The site on phage tail assembly chaperone G posed a problem of mixed chemistry. Its helices presented aromatic and aliphatic side chains among charged and polar ones, so a binder had to cover nonpolar surface while accommodating groups that are costly to remove from water. Mutants of a 77-residue, three-helix minibinder were compared in turn with the running best. All structures and binding effects described here were computed, and none should be taken as an experimental result.

Target sequence: MLDLDLINNKPIEIKINGKKVNVNQPIFILAKRVRNFEKQLATIKDEEEIYKEQTCILLEFLNNNSSNKKFTSDDIEKLSFGAIRALYNELVSSIVNISNDPN

Starting design: NPEVRFLKYLIDNSMIFLNAIYKKVTDPYFSRELKETGDEFQSLKDAASDMDIDDAAEEYAEINKKLMDTLDEIDAN

Modelled complex:
């Protein structure tokens, strides 16, 4: 029997601000938002609009977790750019795995 | 220079997306296209501090469009 609830449902373990959180796989709506964000990078001139949208995306990612953790924009905005880049990379990698069957 | 720093931030975001797809693509045509695009992003990132910022931003937009067009082709096939 094919069980869709079990396929590609492994949590993503992330440690942020000294706390471990088990983030669920991103849902399709979030994957579409990320793709649209990537298209917008070349056309949006307002730096703050880009930071704001990426922050919203990362919050949606983190707040879909099974660890009963609630994150706010402040939690993202205090991260270094390197940390934001690593977190975004984790989200994007999980989205690509959903779109393509991982080997 | 904050303008160059922001441009490098944009390039880094595009490269994160590109590299994640590149790792999963098996079609040699798309793999080559993505590698070439990634090399273009890296070359721009390396040169950005020495460029007119408006020229660098225009080049980023061209490379990013190339990436998005390639992704649209991949999705269509």
């Amino acid at each position: 029997m094919l069980d869709l609830d079990l396929i590609n449902n492994k949590p993503i373990e992330i440690k942020i601000n000294g706390k471990k959180v088990n983030v669920n796989q991103p849902i399709f709506i979030l994957a579409k938002r990320v793709r649209n964000f990537e298209k917008q990078l070349a056309t949006i001139k307002d730096e703050e609009e880009i930071y704001k949208e990426q922050t919203c995306i990362l919050l949606e990612f983190l707040n879909n977790n099974s660890s009963n953790k609630k994150f706010t924009s402040d939690d993202i905005e205090k991260l270094s750019f390197g940390a934001i880049r690593a977190l975004y990379n984790e989200l994007v990698s999980s989205i690509v795995n959903i779109s393509n069957d991982p080997n | 220079n904050p303008e160059v720093r922001f441009l490098k931030y944009l390039i880094d975001n595009s490269m994160i997306f590109l590299n994640a797809i590149y790792k999963k693509v098996t079609d040699p045509y798309f793999s080559r296209e993505l590698k070439e695009t990634g090399d273009e992003f890296q070359s721009l990132k390396d040169a950005a501090s020495d460029m007119d910022i408006d020229d660098a931003a225009e080049e980023y937009a061209e490379i990013n469009k190339k990436l998005m067009d390639t992704l649209d082709e991949i999705d269509a096939n």

In the starting design, binder helix 1 ran from target E47, I50 and Y51, past Q54 and Y88, to V96. Binder helix 3 lay against the target segment from R35 to A42.

Against the target, the D75Q mutant was predicted to perform worse than the starting design, which remained the running best. D75, on binder helix 3, had formed a salt bridge with target R35. Glutamine kept a hydrogen bond to that arginine but carried no charge, which suggested that the electrostatic attraction had been useful.

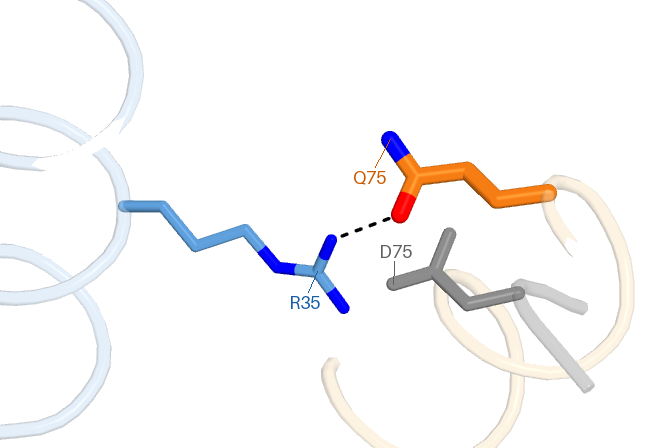
D75Q beside target R35, with the old side chain in gray, the new one in orange and the target residue in blue. Throughout, dashed lines are the polar contacts of just the one model drawn; the description keeps to bonds found in a majority of the models.

When Y9W, S14W, N64Q and D75Q were assessed together, the modelled binder underperformed the running best by a wide margin. Binder Y9 had lain against target Y51 and F81 and hydrogen-bonded to Q54, while binder S14 had only grazed target E38 and L41. The mutant could not be placed reliably on the target, so its contacts were unknown. Crowding by the tryptophans on helix 1 was plausible, but could not be separated from the helix 3 changes.

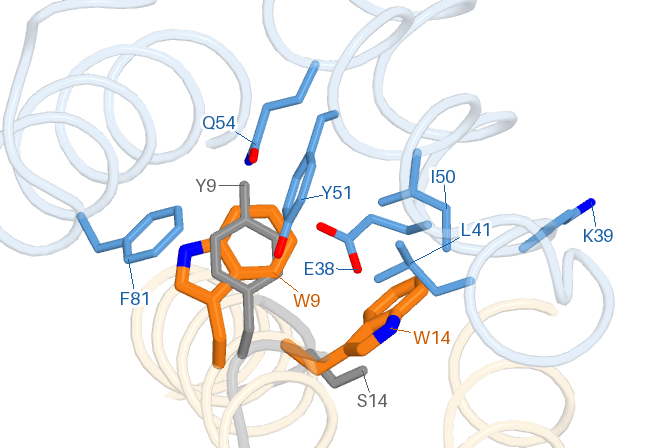
Y9W and S14W, with the mutant laid onto the earlier design's pose, near target E38, L41, Y51, Q54 and F81.

In silico, the affinity of the A61V mutant declined relative to the running best. A61 on binder helix 3 had scarcely reached target A42, whereas valine packed against it. The added contact did not explain the decline, although β-branched valine generally suits a helix less well than alanine.

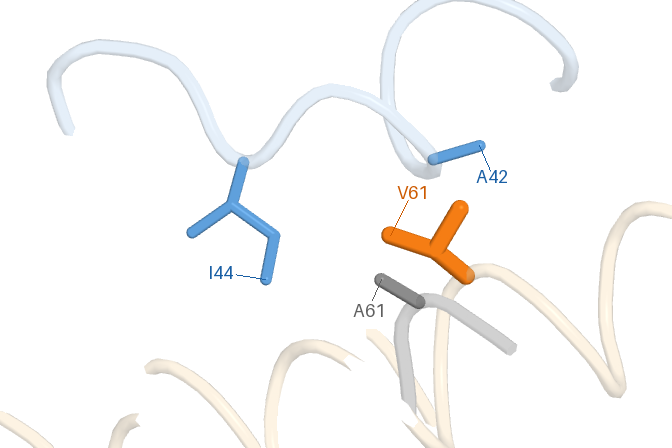
A61V beside target A42 and I44.

The model suggested that N13L, S14T, I16Q and D75Y together left recognition of the target about the same, and the running best was retained. Binder L13 exchanged a hydrogen bond to target Q54 for wider packing against F37, L41, Q54 and Y88, and binder T14 gained a hydrogen bond to target E38. Binder Q16 bonded to the target R85 backbone but lost packing with Y88 and V92, while binder Y75 gave up the salt bridge to target R35. Gains and losses may have cancelled.

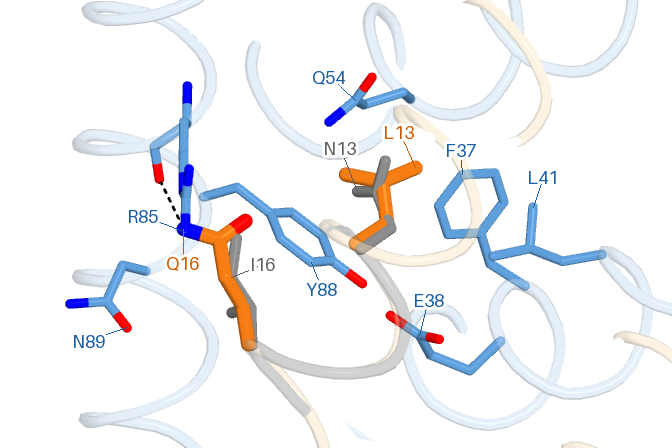
N13L and I16Q among target F37, L41, Q54, R85, Y88 and N89.

With M68F, predicted binding improved greatly over the running best, and the mutation was carried forward. Both side chains at this helix 3 position rested against target E38 and K39, so the identity of the partners did not explain the gain. A flat, rigid ring may have covered the methylene groups of these charged residues better than flexible methionine, while giving up less conformational freedom.

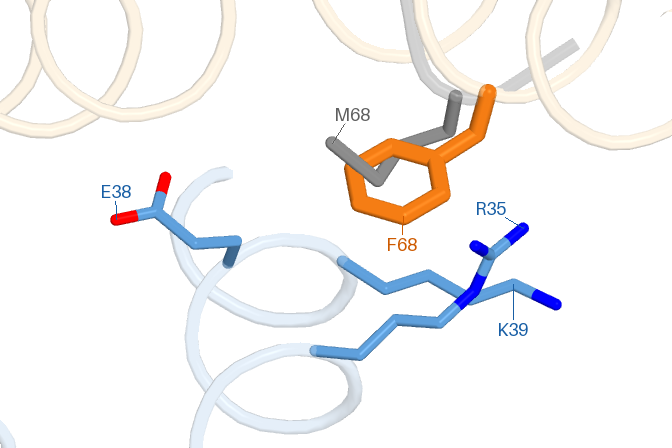
M68F beside target R35, E38 and K39.

Once Y9Q and L71D were introduced, binding was expected to decrease sharply relative to the running best. Binder D71 gained a salt bridge with target R35, but binder Q9 only brushed target F81 and lost the tyrosine's contacts with Y51 and Q54. Binder F6, L10 and N13 also lost contacts. This suggested a loosening of helix 1 that the new charge pair could not offset, although neither mutation was tested alone.

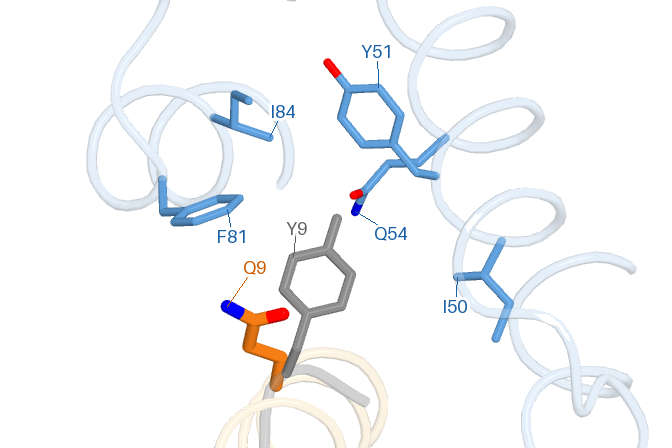
Y9Q among target I50, Y51, Q54, F81 and I84.

The mutant carrying N64Q and D75E was predicted to perform worse against the target than the running best. Each mutation lengthened a helix 3 side chain by a methylene group. Binder Q64 hydrogen-bonded to the backbone of target K39 as well as E38, and binder E75 preserved the salt bridge with target R35. No lost contact accounted for the result, though longer side chains may cost more to immobilize.

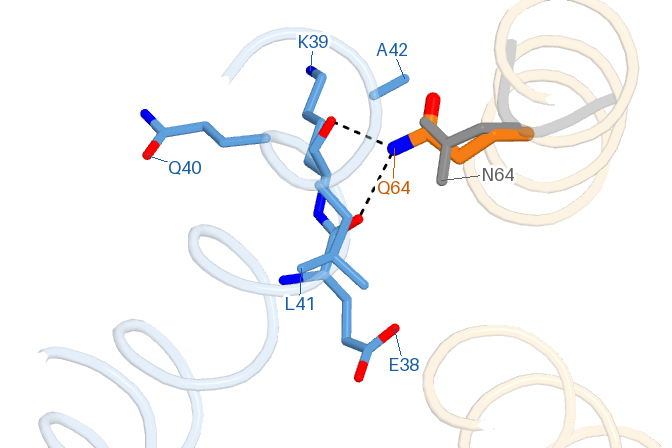
N64Q along the target segment from E38 to A42.

Assessed alone, F68R left the modelled binder far behind the running best. Arginine still lay against target K39 but no longer against E38, and binder N64 lost its hydrogen bond to the target E38 backbone. No salt bridge formed despite the nearby glutamate. This position therefore appeared to reward nonpolar coverage more than complementary charge.

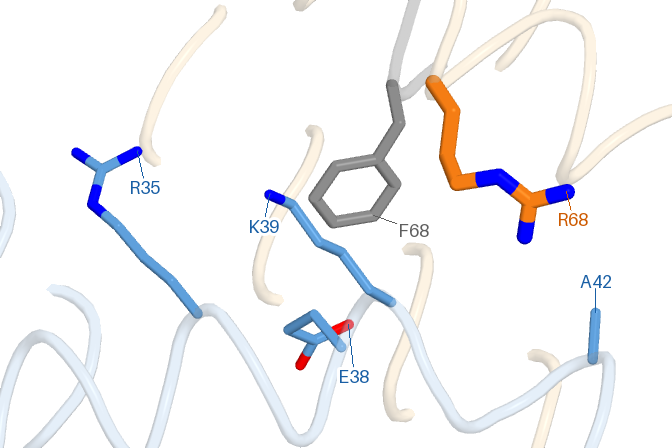
F68R beside target R35, E38, K39 and A42.

For the combination of F6V, D12W, Y60L and L71W, computed affinity declined steeply relative to the running best. Binder V6 reached target E47 but not I50 or Y51, and binder L60 lost the tyrosine's hold on target L41 and A42. The salt bridges from binder D12 to target R85 and from binder D75 to target R35 also disappeared. New packing, including that of binder W71 against target R35 and V96, apparently did not compensate.

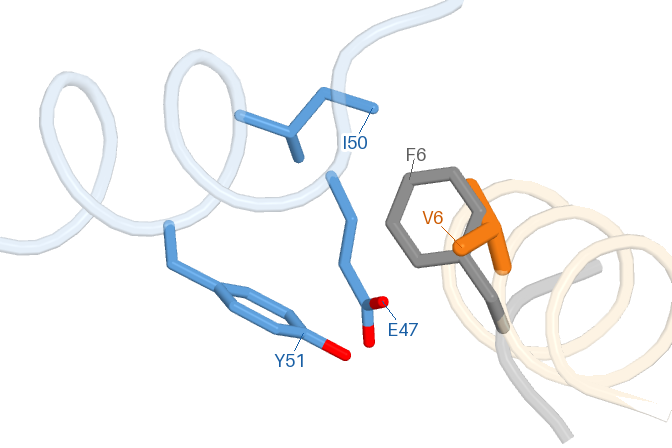
F6V beside target E47, I50 and Y51.

The model suggested that D12E, F17I, N64H and D72I together severely hindered recognition of the target. In the running best, binder F17 had packed against target R35 and E38, and binder D12 and D72 had paired with target R85 and R35, respectively. No dependable arrangement of the mutant complex emerged. Removing the ring at position 17 or the charge at position 72 may have contributed, but no single mutation could be blamed.

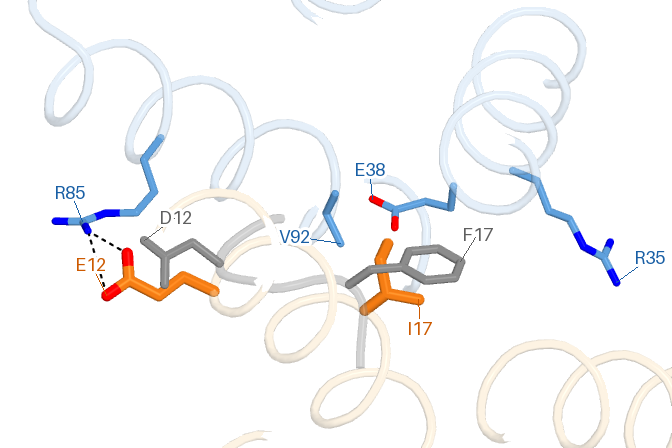
F17I and D12E with target R35, E38, R85 and V92.

With R5F and N64H, predicted binding improved over the running best, and both mutations were kept alongside M68F. R5 on binder helix 1 had made no lasting target contact, whereas phenylalanine met the ring of target F81. On binder helix 3, H64 retained the hydrogen bond to the target E38 backbone and the contact with A42, and added packing against K39. Either ring could have helped by burying more surface without sacrificing a polar interaction.

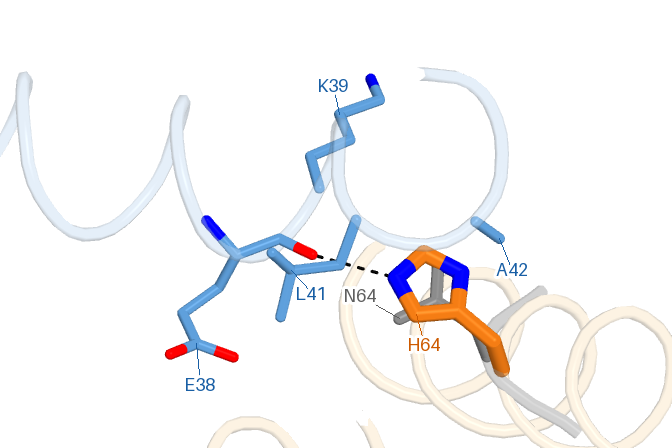
N64H beside target E38, K39, L41 and A42.

Once Y9F, E33K, I53P and F68I were combined, binding was expected to decrease relative to the running best. Binder F9 stayed against target Y51 and F81 but lacked the hydroxyl that had bonded to Q54, and binder I68 covered target K39 without E38. These losses may have outweighed new contacts made by binder S14 and F17. Binder positions 33 and 53 had no steady target partner before or after, although proline could have disturbed helix 3.

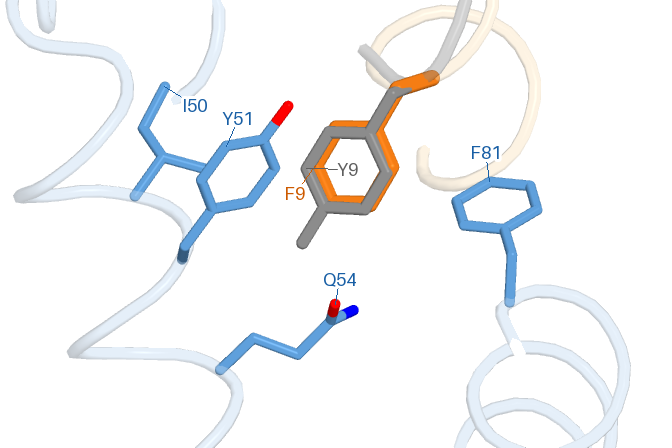
Y9F among target I50, Y51, Q54 and F81.

Against the target, the mutant carrying N13L, I21W, A57F and L67F was predicted to perform better than the running best, and all four mutations were carried forward. Binder L13 traded the hydrogen bond to target Q54 for contact with F37, L41 and Y88, a largely nonpolar cluster well matched to leucine. Binder W21 packed against target V96, which isoleucine had hardly reached. Binder F57 and F67 made no persistent target contact, so the helix 1 mutations seemed the likelier contributors, though none was isolated.

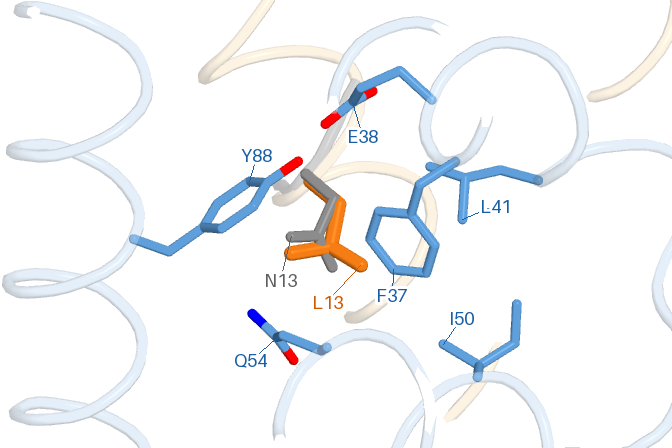
N13L among target F37, L41, Q54 and Y88.

When L13W was assessed, the modelled binder greatly underperformed the running best. Tryptophan kept the leucine's partners and also reached target Q54 and I84, but binder L10 and Y60 both lost contact with target L41. The indole was probably too large for this position, making its own contacts at the expense of the surrounding fit.

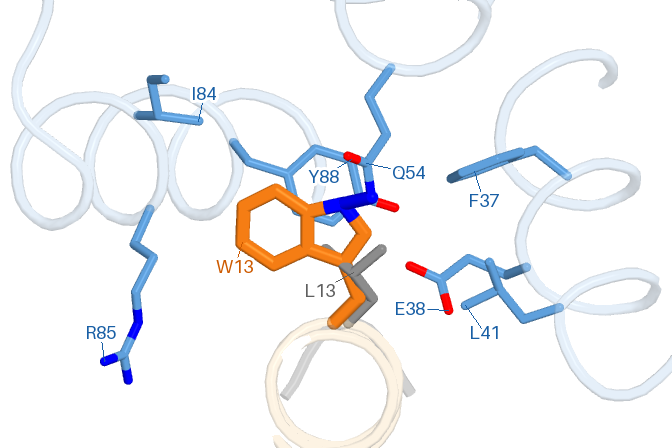
L13W among target F37, L41, Q54, I84 and Y88.

In silico, the affinity of the mutant carrying Y9F, L13N, W21I and T70L declined relative to the running best. Binder N13 hydrogen-bonded to target Q54 and R85 but left F37 and Y88, and binder I21 fell nearly out of reach of target V96. Binder F9 packed more broadly but lost its hydrogen bond, while position 70 stayed off the interface. Reduced nonpolar coverage was a plausible cause, as was the loss of the salt bridge between binder D72 and target R35.

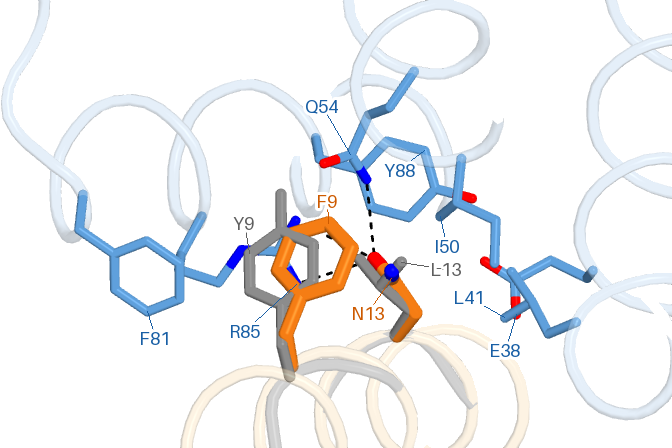
Y9F and L13N with target L41, I50, Q54, F81, R85 and Y88.

The model suggested that F5W with K24M had little effect on recognition of the target, and neither was adopted. Binder W5 met target F81 as phenylalanine had. Binder M24 stayed against target V96 but lost the lysine's hydrogen bond to its backbone. Both ends of this helix 1 contact surface seemed tolerant, although opposing effects could not be excluded.

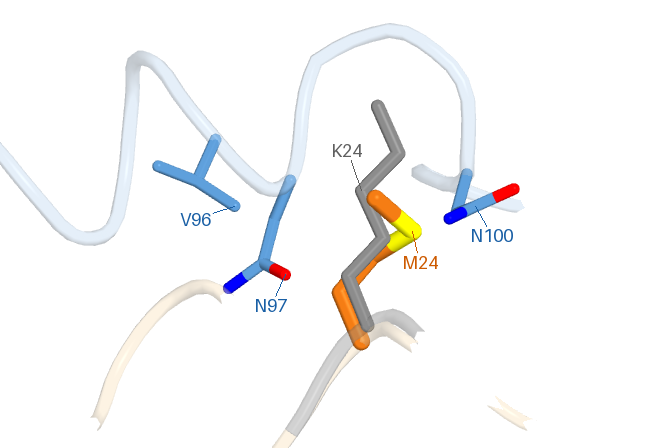
K24M near target V96, N97 and N100.

With I16V, predicted binding held steady versus the running best, which kept its isoleucine. The smaller side chain on binder helix 1 lost contact with target R85 but still packed against Y88, N89 and V92. The extra carbon of isoleucine therefore appeared to add little.

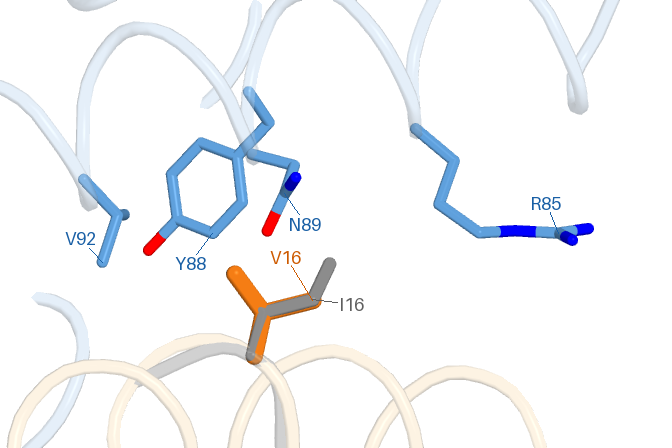
I16V among target R85, Y88, N89 and V92.

The best design overall carried R5F, N13L, I21W, A57F, N64H, L67F and M68F. Its interface was modelled with confidence, and its predicted binding was far better than that of the starting design.

Final design: NPEVFFLKYLIDLSMIFLNAWYKKVTDPYFSRELKETGDEFQSLKDAASDMDIDDAFEEYAEIHKKFFDTLDEIDAN

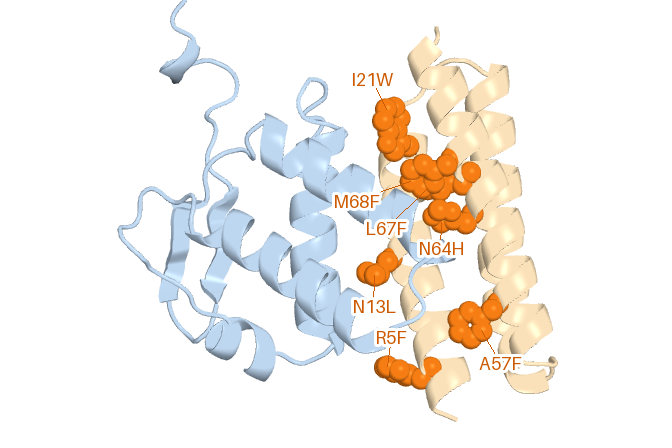
The final complex, with the target in pale blue, the binder in pale orange and the side chains that differ from the start as orange spheres.

Overall, the predictions favored a largely nonpolar face on binder helix 1. The best design placed leucine at position 13 against target F37, L41 and Y88, and either isoleucine or valine served at position 16. Aromatic residues at binder positions 5, 6, 17 and 21 covered target F81, I50, E38 and V96, respectively. Binder Y9 supplied both ring packing and a hydrogen bond to target Q54, and binder D12 paired with target R85. Many of these preferences rested on combined mutations.

On binder helix 3, the clearest preference was for phenylalanine at position 68 over target E38 and K39. It was accompanied by tyrosine at 60, alanine at 61, a backbone-bonding histidine at 64, and aspartates at 72 and 75 facing target R35. The predictions disfavored tryptophan at binder position 13, valine at 61, arginine at 68 and glutamine at 75, as well as combinations that removed aromatic rings from the interface. Added contacts alone did not ensure better predicted binding, which seemed to depend on side chains that fitted without displacing their neighbors.